Editing a nanobody against a Photobacterium EF-hand protein

The target is an EF-hand domain-containing protein from Photobacterium, possibly a single domain of it: MAIYHDKFIEAKVVQQGKVSSGDIMGAFPLDLKRANEILKFYSVKNTGSIEYSDIEHLYKQTDSFRPLYHNCDPDEVIKAIGLLFK

The starting binder is a nanobody, numbered sequentially like the target: QVQLQESGGGLVQAGDSLRLSCTTSGSGLYYYAIGWFRQAPGEEREFGASITYGGRTNYADSVKGRFTISRDNAKNTVYLQMNSLKAEDTAVYYCAAREYGRSNRPEDYEYWGQGTQVTVSS

In silico complex, binder last:
């Protein structure tokens, strides 16, 4: 389960430079508290790669971003998650 | 396996603007930042600007405020808008690709275009 969350986060970050709790809740059947925990856990696991913006209320890619799963196609990841959790 | 091709170079007058294009192709483009470098005769390649697939930019101090890097991911094209051009901007301009987590030093860029000449006359 955690690997699907992490891959989704990276897919959104490499595609759009940011990821929100709304993105997580749109992709997975979970609440805001859990979405925030998932994002925080990724940010700690991949330290420095994303940081929270108090102004935009989301996580943004940093200059230190280094994906954990760089062999994944972001479009295919999002498509697969949509099929698994819709 | 990223391929890059520059276009848009030419001869312009000091004070003019010019937009360079870098058309990208290949696999895994999501995982590469694209940078623009320049090289004057007898000099080392100098970093100008970079952009991630998601739009995060970085600029060298020498071009801040005059150059703007942007991209259109639908066209797989990265642009360098160069304003208020000076004679010292005369160089061959290269686009190049690096993986995230690498530096903006030329040694950390794995794939390179062939270059496009920009000449700024006084």
């Amino acid at each position: 389960m955690a690997i699907y969350h992490d891959k989704f986060i990276e897919a959104k970050v490499v595609q759009q430079g940011k990821v929100s709790s709304g993105d997580i809740m749109g992709a997975f059947p979970l609440d805001l508290k859990r979405a925030n925990e998932i994002l925080k856990f990724y940010s700690v696991k991949n330290t420095g790669s994303i940081e929270y913006s108090d102004i935009e209320h989301l996580y943004k890619q940093t200059d230190s971003f280094r994906p954990l799963y760089h062999n994944c196609d972001p479009d295919e990841v999002i498509k697969a998650i949509g099929l698994l959790f819709k | 396996q990223v391929q890059l091709q520059e276009s848009g170079g030419g001869l312009v007058q000091a004070g003019d603007s010019l937009r360079l294009s870098c058309t990208t192709s290949g696999s895994g483009l999501y995982y590469y930042a694209i940078g623009w470098f320049r090289q004057a005769p007898g000099e080392e390649r100098e970093f100008g600007a970079s952009i991630t697939y998601g739009g995060r930019t970085n600029y060298a101090d020498s071009v801040k405020g005059r150059f703007t890097i942007s991209r259109d991911n639908a066209k797989n094209t990265v642009y360098l808008q160069m304003n208020s051009l000076k004679a010292e901007d005369t160089a061959v301009y290269y686009c190049a690709a690096r993986e995230y987590g690498r530096s903006n030093r030329p040694e950390d860029y794995e794939y390179w275009g062939q270059g496009t000449q920009v000449t700024v006359s006084s």

All structures and effects of edits described here are computed, not measured.

Q: The binder's Tyr53, in CDR2, rests against target Gln15. What does Tyr53Ser do?

A: It is predicted to impair binding, and the starting design remains the incumbent, the best so far. The variant has no reliable placement on the target. At this stage, the interface may depend on the ring's contact.

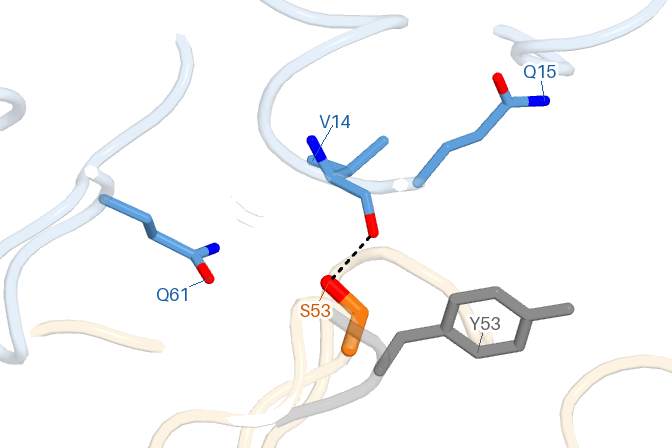
Tyr53Ser near target Val14, Gln15 and Gln61, with the old side chain gray, the new one orange and target residues blue. These views use one predicted model apiece and draw its polar contacts as dashes; the discussion ignores those that don't recur across predictions.

Q: Next door, binder Thr52 lies against target Gln61 and hydrogen-bonds to it. How does Thr52Asp fare?

A: Affinity is expected to fall, so the edit is dropped. No dependable pose emerges. Aspartate removes threonine's methyl group and adds a charge near target Asp63, either of which could be costly.

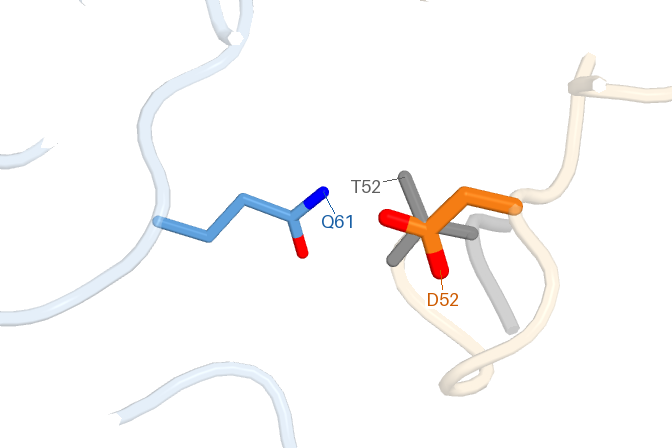
Thr52Asp beside target Gln61.

Q: In CDR1, binder Tyr31 touches target Val14, Pro67, His70, Cys72 and Pro74, and hydrogen-bonds to the Cys72 backbone. What follows from Tyr31Ser?

A: The edit is predicted to improve binding, and this variant becomes the incumbent. Serine makes no lasting contact itself. Binder Tyr30 trades target Val14 and Asp75 for Cys72 and Asp73, while binder Tyr53 reaches Val14. Removing a bulky ring may let its neighbors settle better.

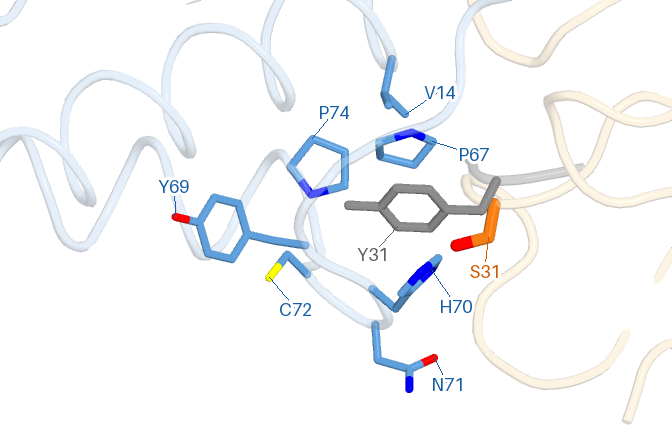
Tyr31Ser with target Val14, Pro67, His70, Cys72 and Pro74.

Q: Binder Arg102, in CDR3, only grazes target Arg66. What about Arg102Tyr?

A: This is expected to enhance affinity and is carried forward. Tyr102 lies against target Asp63, and their backbones hydrogen-bond. Binder Glu99 gains a salt bridge to Arg66, and binder Tyr53 and Arg56 add packing, though binder residues 100 and 101 lose backbone hydrogen bonds. Removing a positive charge beside Arg66 plausibly helps.

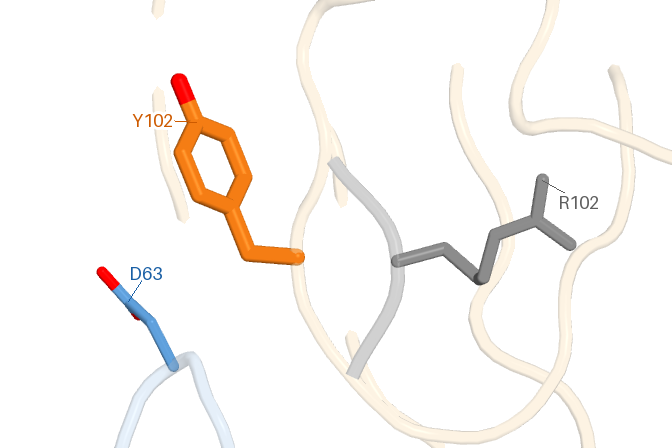
Arg102Tyr at target Asp63, with the old binder laid onto the new pose.

Q: Binder Thr52 still touches and hydrogen-bonds to target Gln61. What happens with Thr52Met?

A: Binding is predicted to improve, giving a new incumbent. Methionine keeps the contact with Gln61 without the hydrogen bond, while binder Arg56 stops packing against that residue. A flexible, nonpolar side chain may cover this surface better than a short polar one.

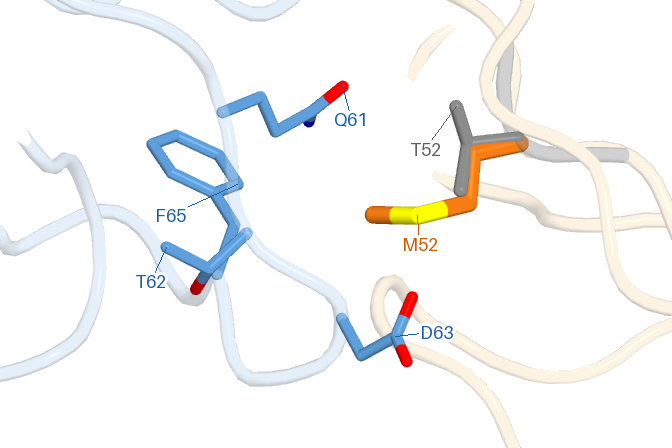
Thr52Met with target Gln61, Thr62, Asp63 and Phe65.

Q: Binder Arg56, in CDR2, hydrogen-bonds to the backbone of target Gln61, touches Thr62 and Asp63, and forms a salt bridge with Asp63. What is the effect of Arg56Lys?

A: The swap is expected to reduce affinity and is not kept. Lysine preserves the salt bridge and the Thr62 contact but loses the backbone hydrogen bond and the packing against Asp63. Arginine's broad, flat tip apparently supplies more than charge.

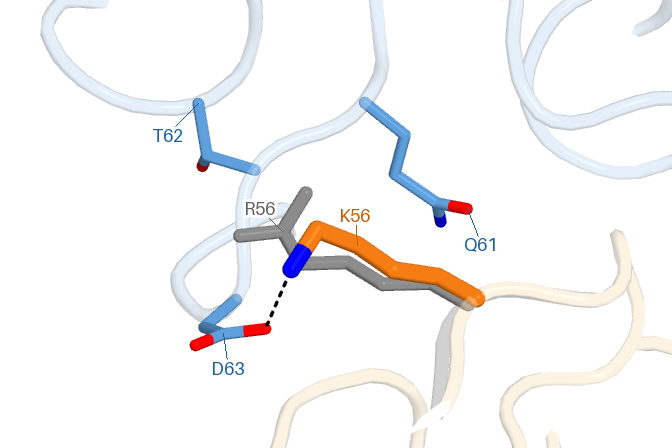
Arg56Lys with target Gln61, Thr62 and Asp63.

Q: Binder Tyr53 now lies against both target Val14 and Gln15. What does Tyr53Ser do in this setting?

A: Predicted binding is about unchanged, and the incumbent keeps its tyrosine. Serine only brushes the target, but binder Met52 reaches target Asp63 and binder Gly54 gains a backbone hydrogen bond with target Gly17. These gains may offset the missing ring. The same edit can matter differently once its surroundings change.

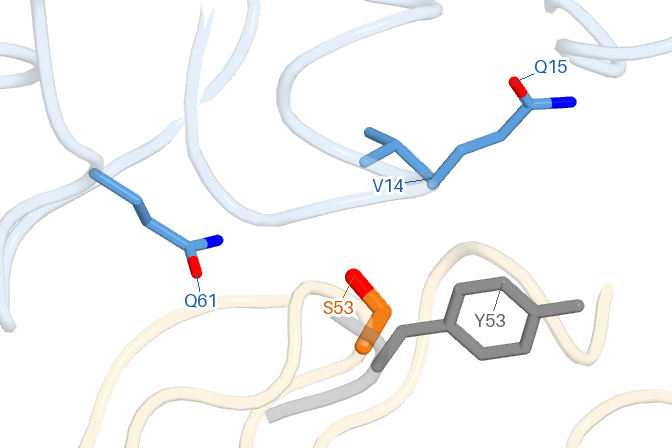
Tyr53Ser near target Val14, Gln15 and Gln61.

Q: Binder Gly54, in CDR2, shares a backbone hydrogen bond with target Val14. How does Gly54Arg turn out?

A: It is predicted to impair binding severely and is discarded. The binder finds no convincing position. Where backbones approach so closely, there may be little room for a side chain.

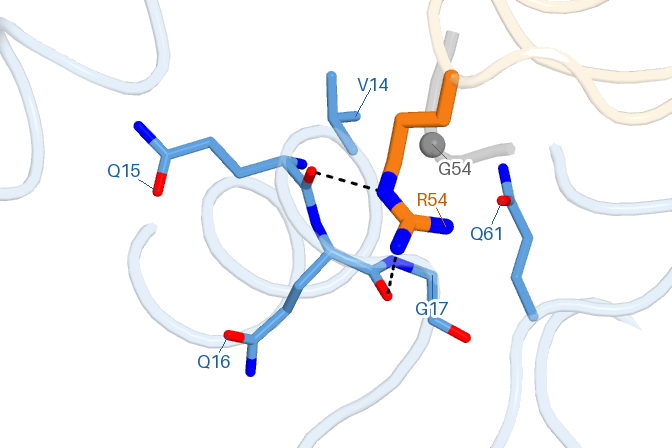
Gly54Arg with target Val14 through Gly17 and Gln61.

Q: Binder Met52 rests on target Gln61. What comes of Met52Asn?

A: A large drop in affinity is expected, so methionine stays. Asparagine hydrogen-bonds to Gln61 but no longer packs against it, and binder Tyr53 loses target Gln15. Together with the threonine and aspartate results, this suggests that nonpolar coverage counts for more here than a hydrogen bond.

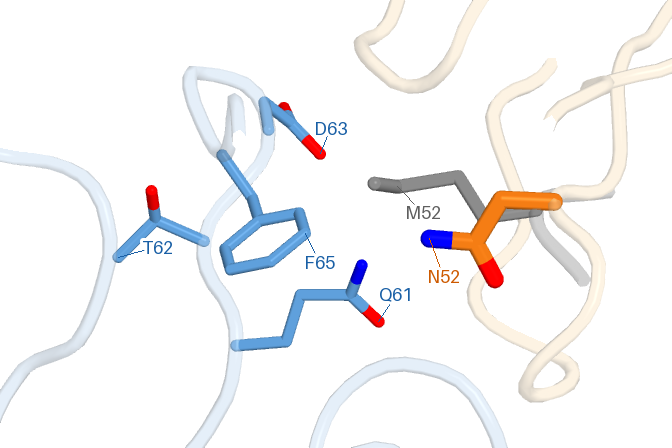
Met52Asn with target Gln61, Thr62, Asp63 and Phe65.

Q: Back at binder Gly54, whose backbone pairs with target Val14, what does Gly54Asn do?

A: This too is predicted to impair binding greatly, leaving the incumbent in place. No trustworthy pose appears. Asparagine often substitutes for glycine in turns, so crowding may be the difficulty, beyond any demand on backbone shape.

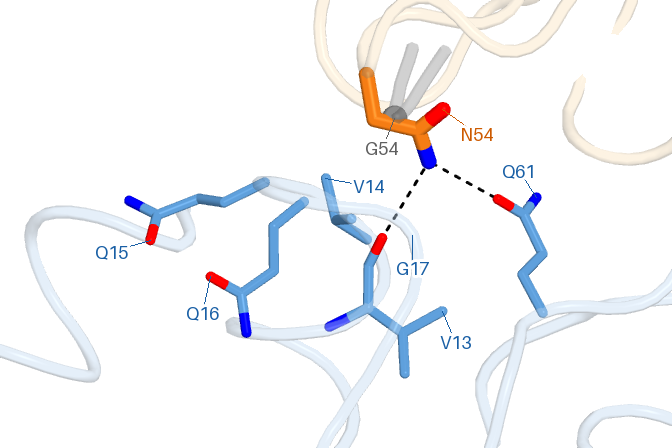
Gly54Asn with target Val13 through Gly17 and Gln61.

Q: And Gly54Met, which puts a nonpolar side chain at that same backbone contact with target Val14?

A: Affinity is expected to fall sharply, and glycine is retained. Methionine touches target Gly17 and Gln61, but the Val14 hydrogen bond disappears. Binder Tyr53 loses target Gln15 and binder Arg56 loses target Thr62, although binder Tyr30 gains a hydrogen bond to the target's Asp73 backbone. The added bulk seems to displace CDR2.

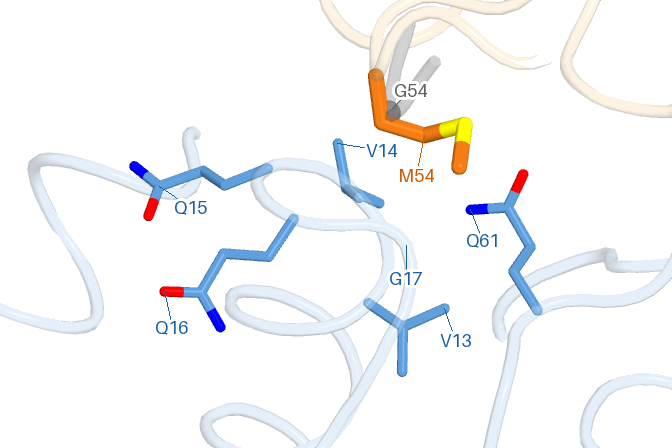
Gly54Met with target Val13 through Gly17 and Gln61.

Q: Binder Gly101, in CDR3, makes only faint contact with target Asp63 and Phe65. What happens with Gly101Glu?

A: The variant is expected to enhance affinity and takes over as incumbent. Glutamate lies along target Ser64 and Arg66 and forms a salt bridge with Arg66. Binder Tyr30 regains target Val14, and binder Met52 reaches Asp63. This glycine apparently leaves space that an oppositely charged partner for Arg66 can use.

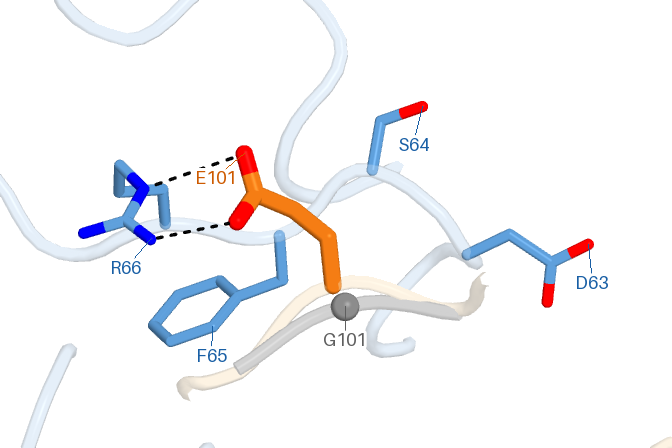
Gly101Glu with target Asp63, Ser64, Phe65 and Arg66.

Q: Binder Asn58, in CDR2, hydrogen-bonds to target Asp63. How does Asn58Asp compare?

A: It is predicted to impair binding badly and is set aside. The complex has no reliable pose. Although similar in shape, aspartate lacks the amide's hydrogen-bond donor, and its negative charge probably repels Asp63.

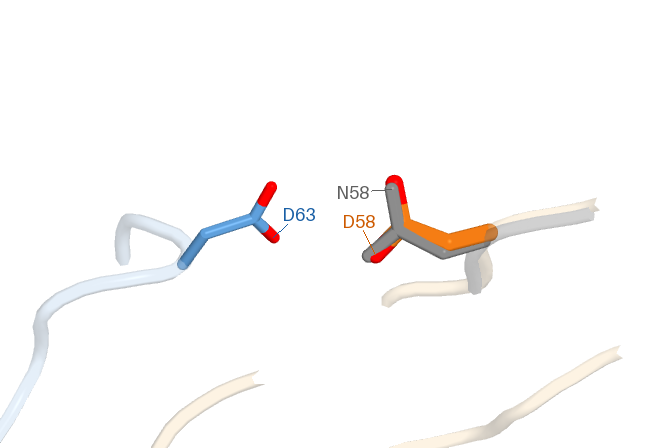
Asn58Asp beside target Asp63.

Q: With Glu101 now in the binder, Gly54 still hydrogen-bonds to the backbone of target Val14. What does Gly54Asn do here?

A: Again a steep loss of affinity is expected, and the incumbent stands. This time asparagine touches target Gln15 and Gln16 and hydrogen-bonds to Gln61 and the Val13 backbone. However, the Val14 bond is gone, binder Met52 loses Gln61 and Asp63, and binder Tyr30 shifts from Val14 toward target Asn71 and the Asp73 backbone. The new contacts seem to come at the cost of a better overall fit.

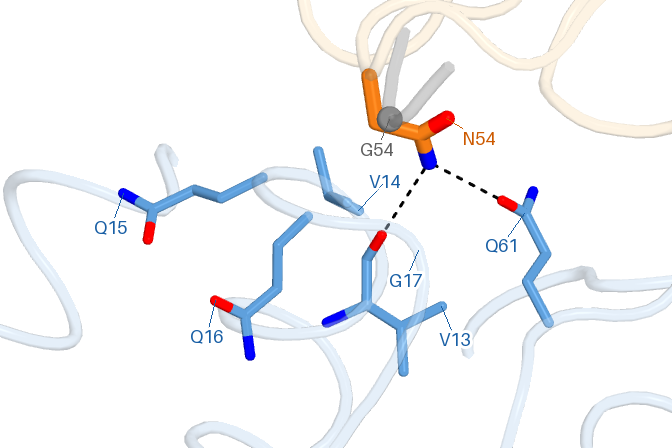
Gly54Asn with target Val13 through Gly17 and Gln61.

Q: Binder Tyr100, in CDR3, sits against target Phe65 and Pro67. What is the result of Tyr100Asp?

A: Predicted binding becomes far weaker, so tyrosine stays. The variant cannot be placed with confidence. A short, charged side chain is probably a poor substitute for an aromatic ring on these nonpolar residues, even with target Arg66 nearby.

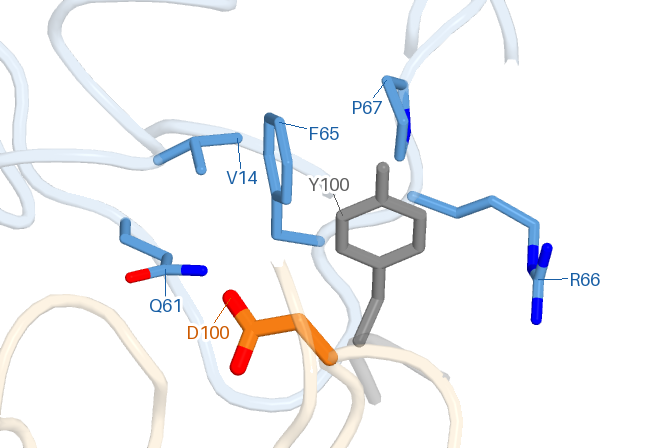
Tyr100Asp near target Phe65, Arg66 and Pro67, with the variant laid onto the earlier design's pose.

Q: Binder Tyr30, in CDR1, lies across target Val14, Cys72, Asp73 and Pro74. What about Tyr30Arg?

A: This is expected to reduce affinity greatly and is not adopted. No credible pose results. Arginine could in principle pair with target Asp73 or Asp75, but the patch appears to favor a ring against its valine and proline.

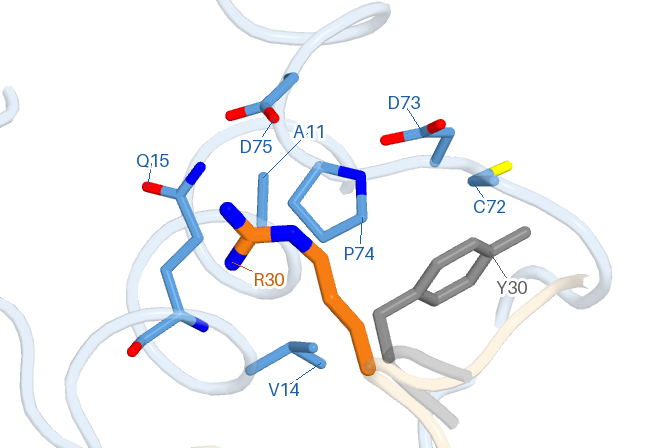
Tyr30Arg near target Val14 and Cys72 through Asp75, with the variant laid onto the earlier design's pose.

Q: Binder Glu101 touches target Ser64 and Arg66 and forms a salt bridge with the latter. What does Glu101Asn do?

A: The edit is predicted to impair binding heavily, and glutamate is kept. Asparagine holds on to Ser64 but loses Arg66, while binder Tyr30 and Met52 give up target Val14 and Asp63, respectively. Since glycine also fares worse than glutamate, charge and reach likely both matter.

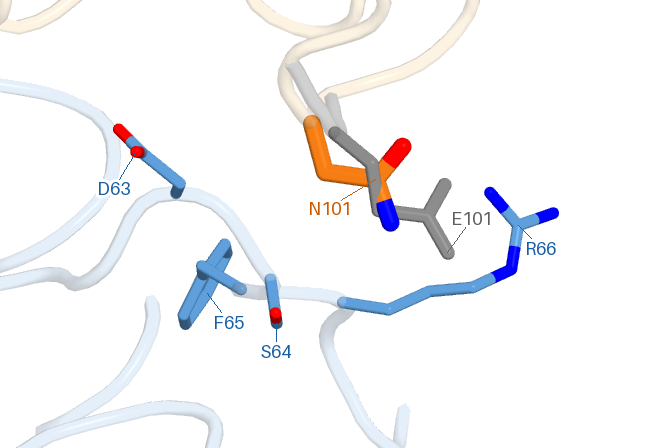
Glu101Asn with target Asp63, Ser64, Phe65 and Arg66.

The best design overall carries Tyr31Ser, Thr52Met, Gly101Glu and Arg102Tyr. It has a confidently modelled interface and is predicted to bind far better than the starting nanobody.

Its sequence is: QVQLQESGGGLVQAGDSLRLSCTTSGSGLYSYAIGWFRQAPGEEREFGASIMYGGRTNYADSVKGRFTISRDNAKNTVYLQMNSLKAEDTAVYYCAAREYEYSNRPEDYEYWGQGTQVTVSS

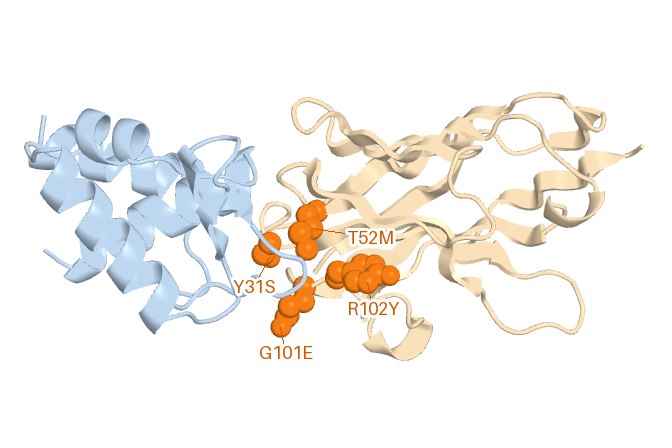
The whole final complex, with the target pale blue, the binder pale orange and side chains that differ from the start as orange spheres.

The predictions favor a binder that covers the target's nonpolar patches and complements the charges of its Asp63 and Arg66. Aromatic rings suit binder position 30, against target Val14 and Pro74, and position 100, against target Phe65 and Pro67. Methionine at binder position 52 covers target Gln61. Target Asp63 is served by binder Arg56, Asn58 and Tyr102, and target Arg66 by binder Glu99 and Glu101. Binder position 54 favors glycine, with its backbone against target Val14, and position 31 does better with serine than tyrosine. The ring at binder position 53 appears dispensable once other contacts improve.

In the binder, the predictions argue against side chains at 54, short polar residues at 52, lysine at 56, a negative charge at 58, charged replacements for the rings at 30 and 100, and loss of the acid at 101.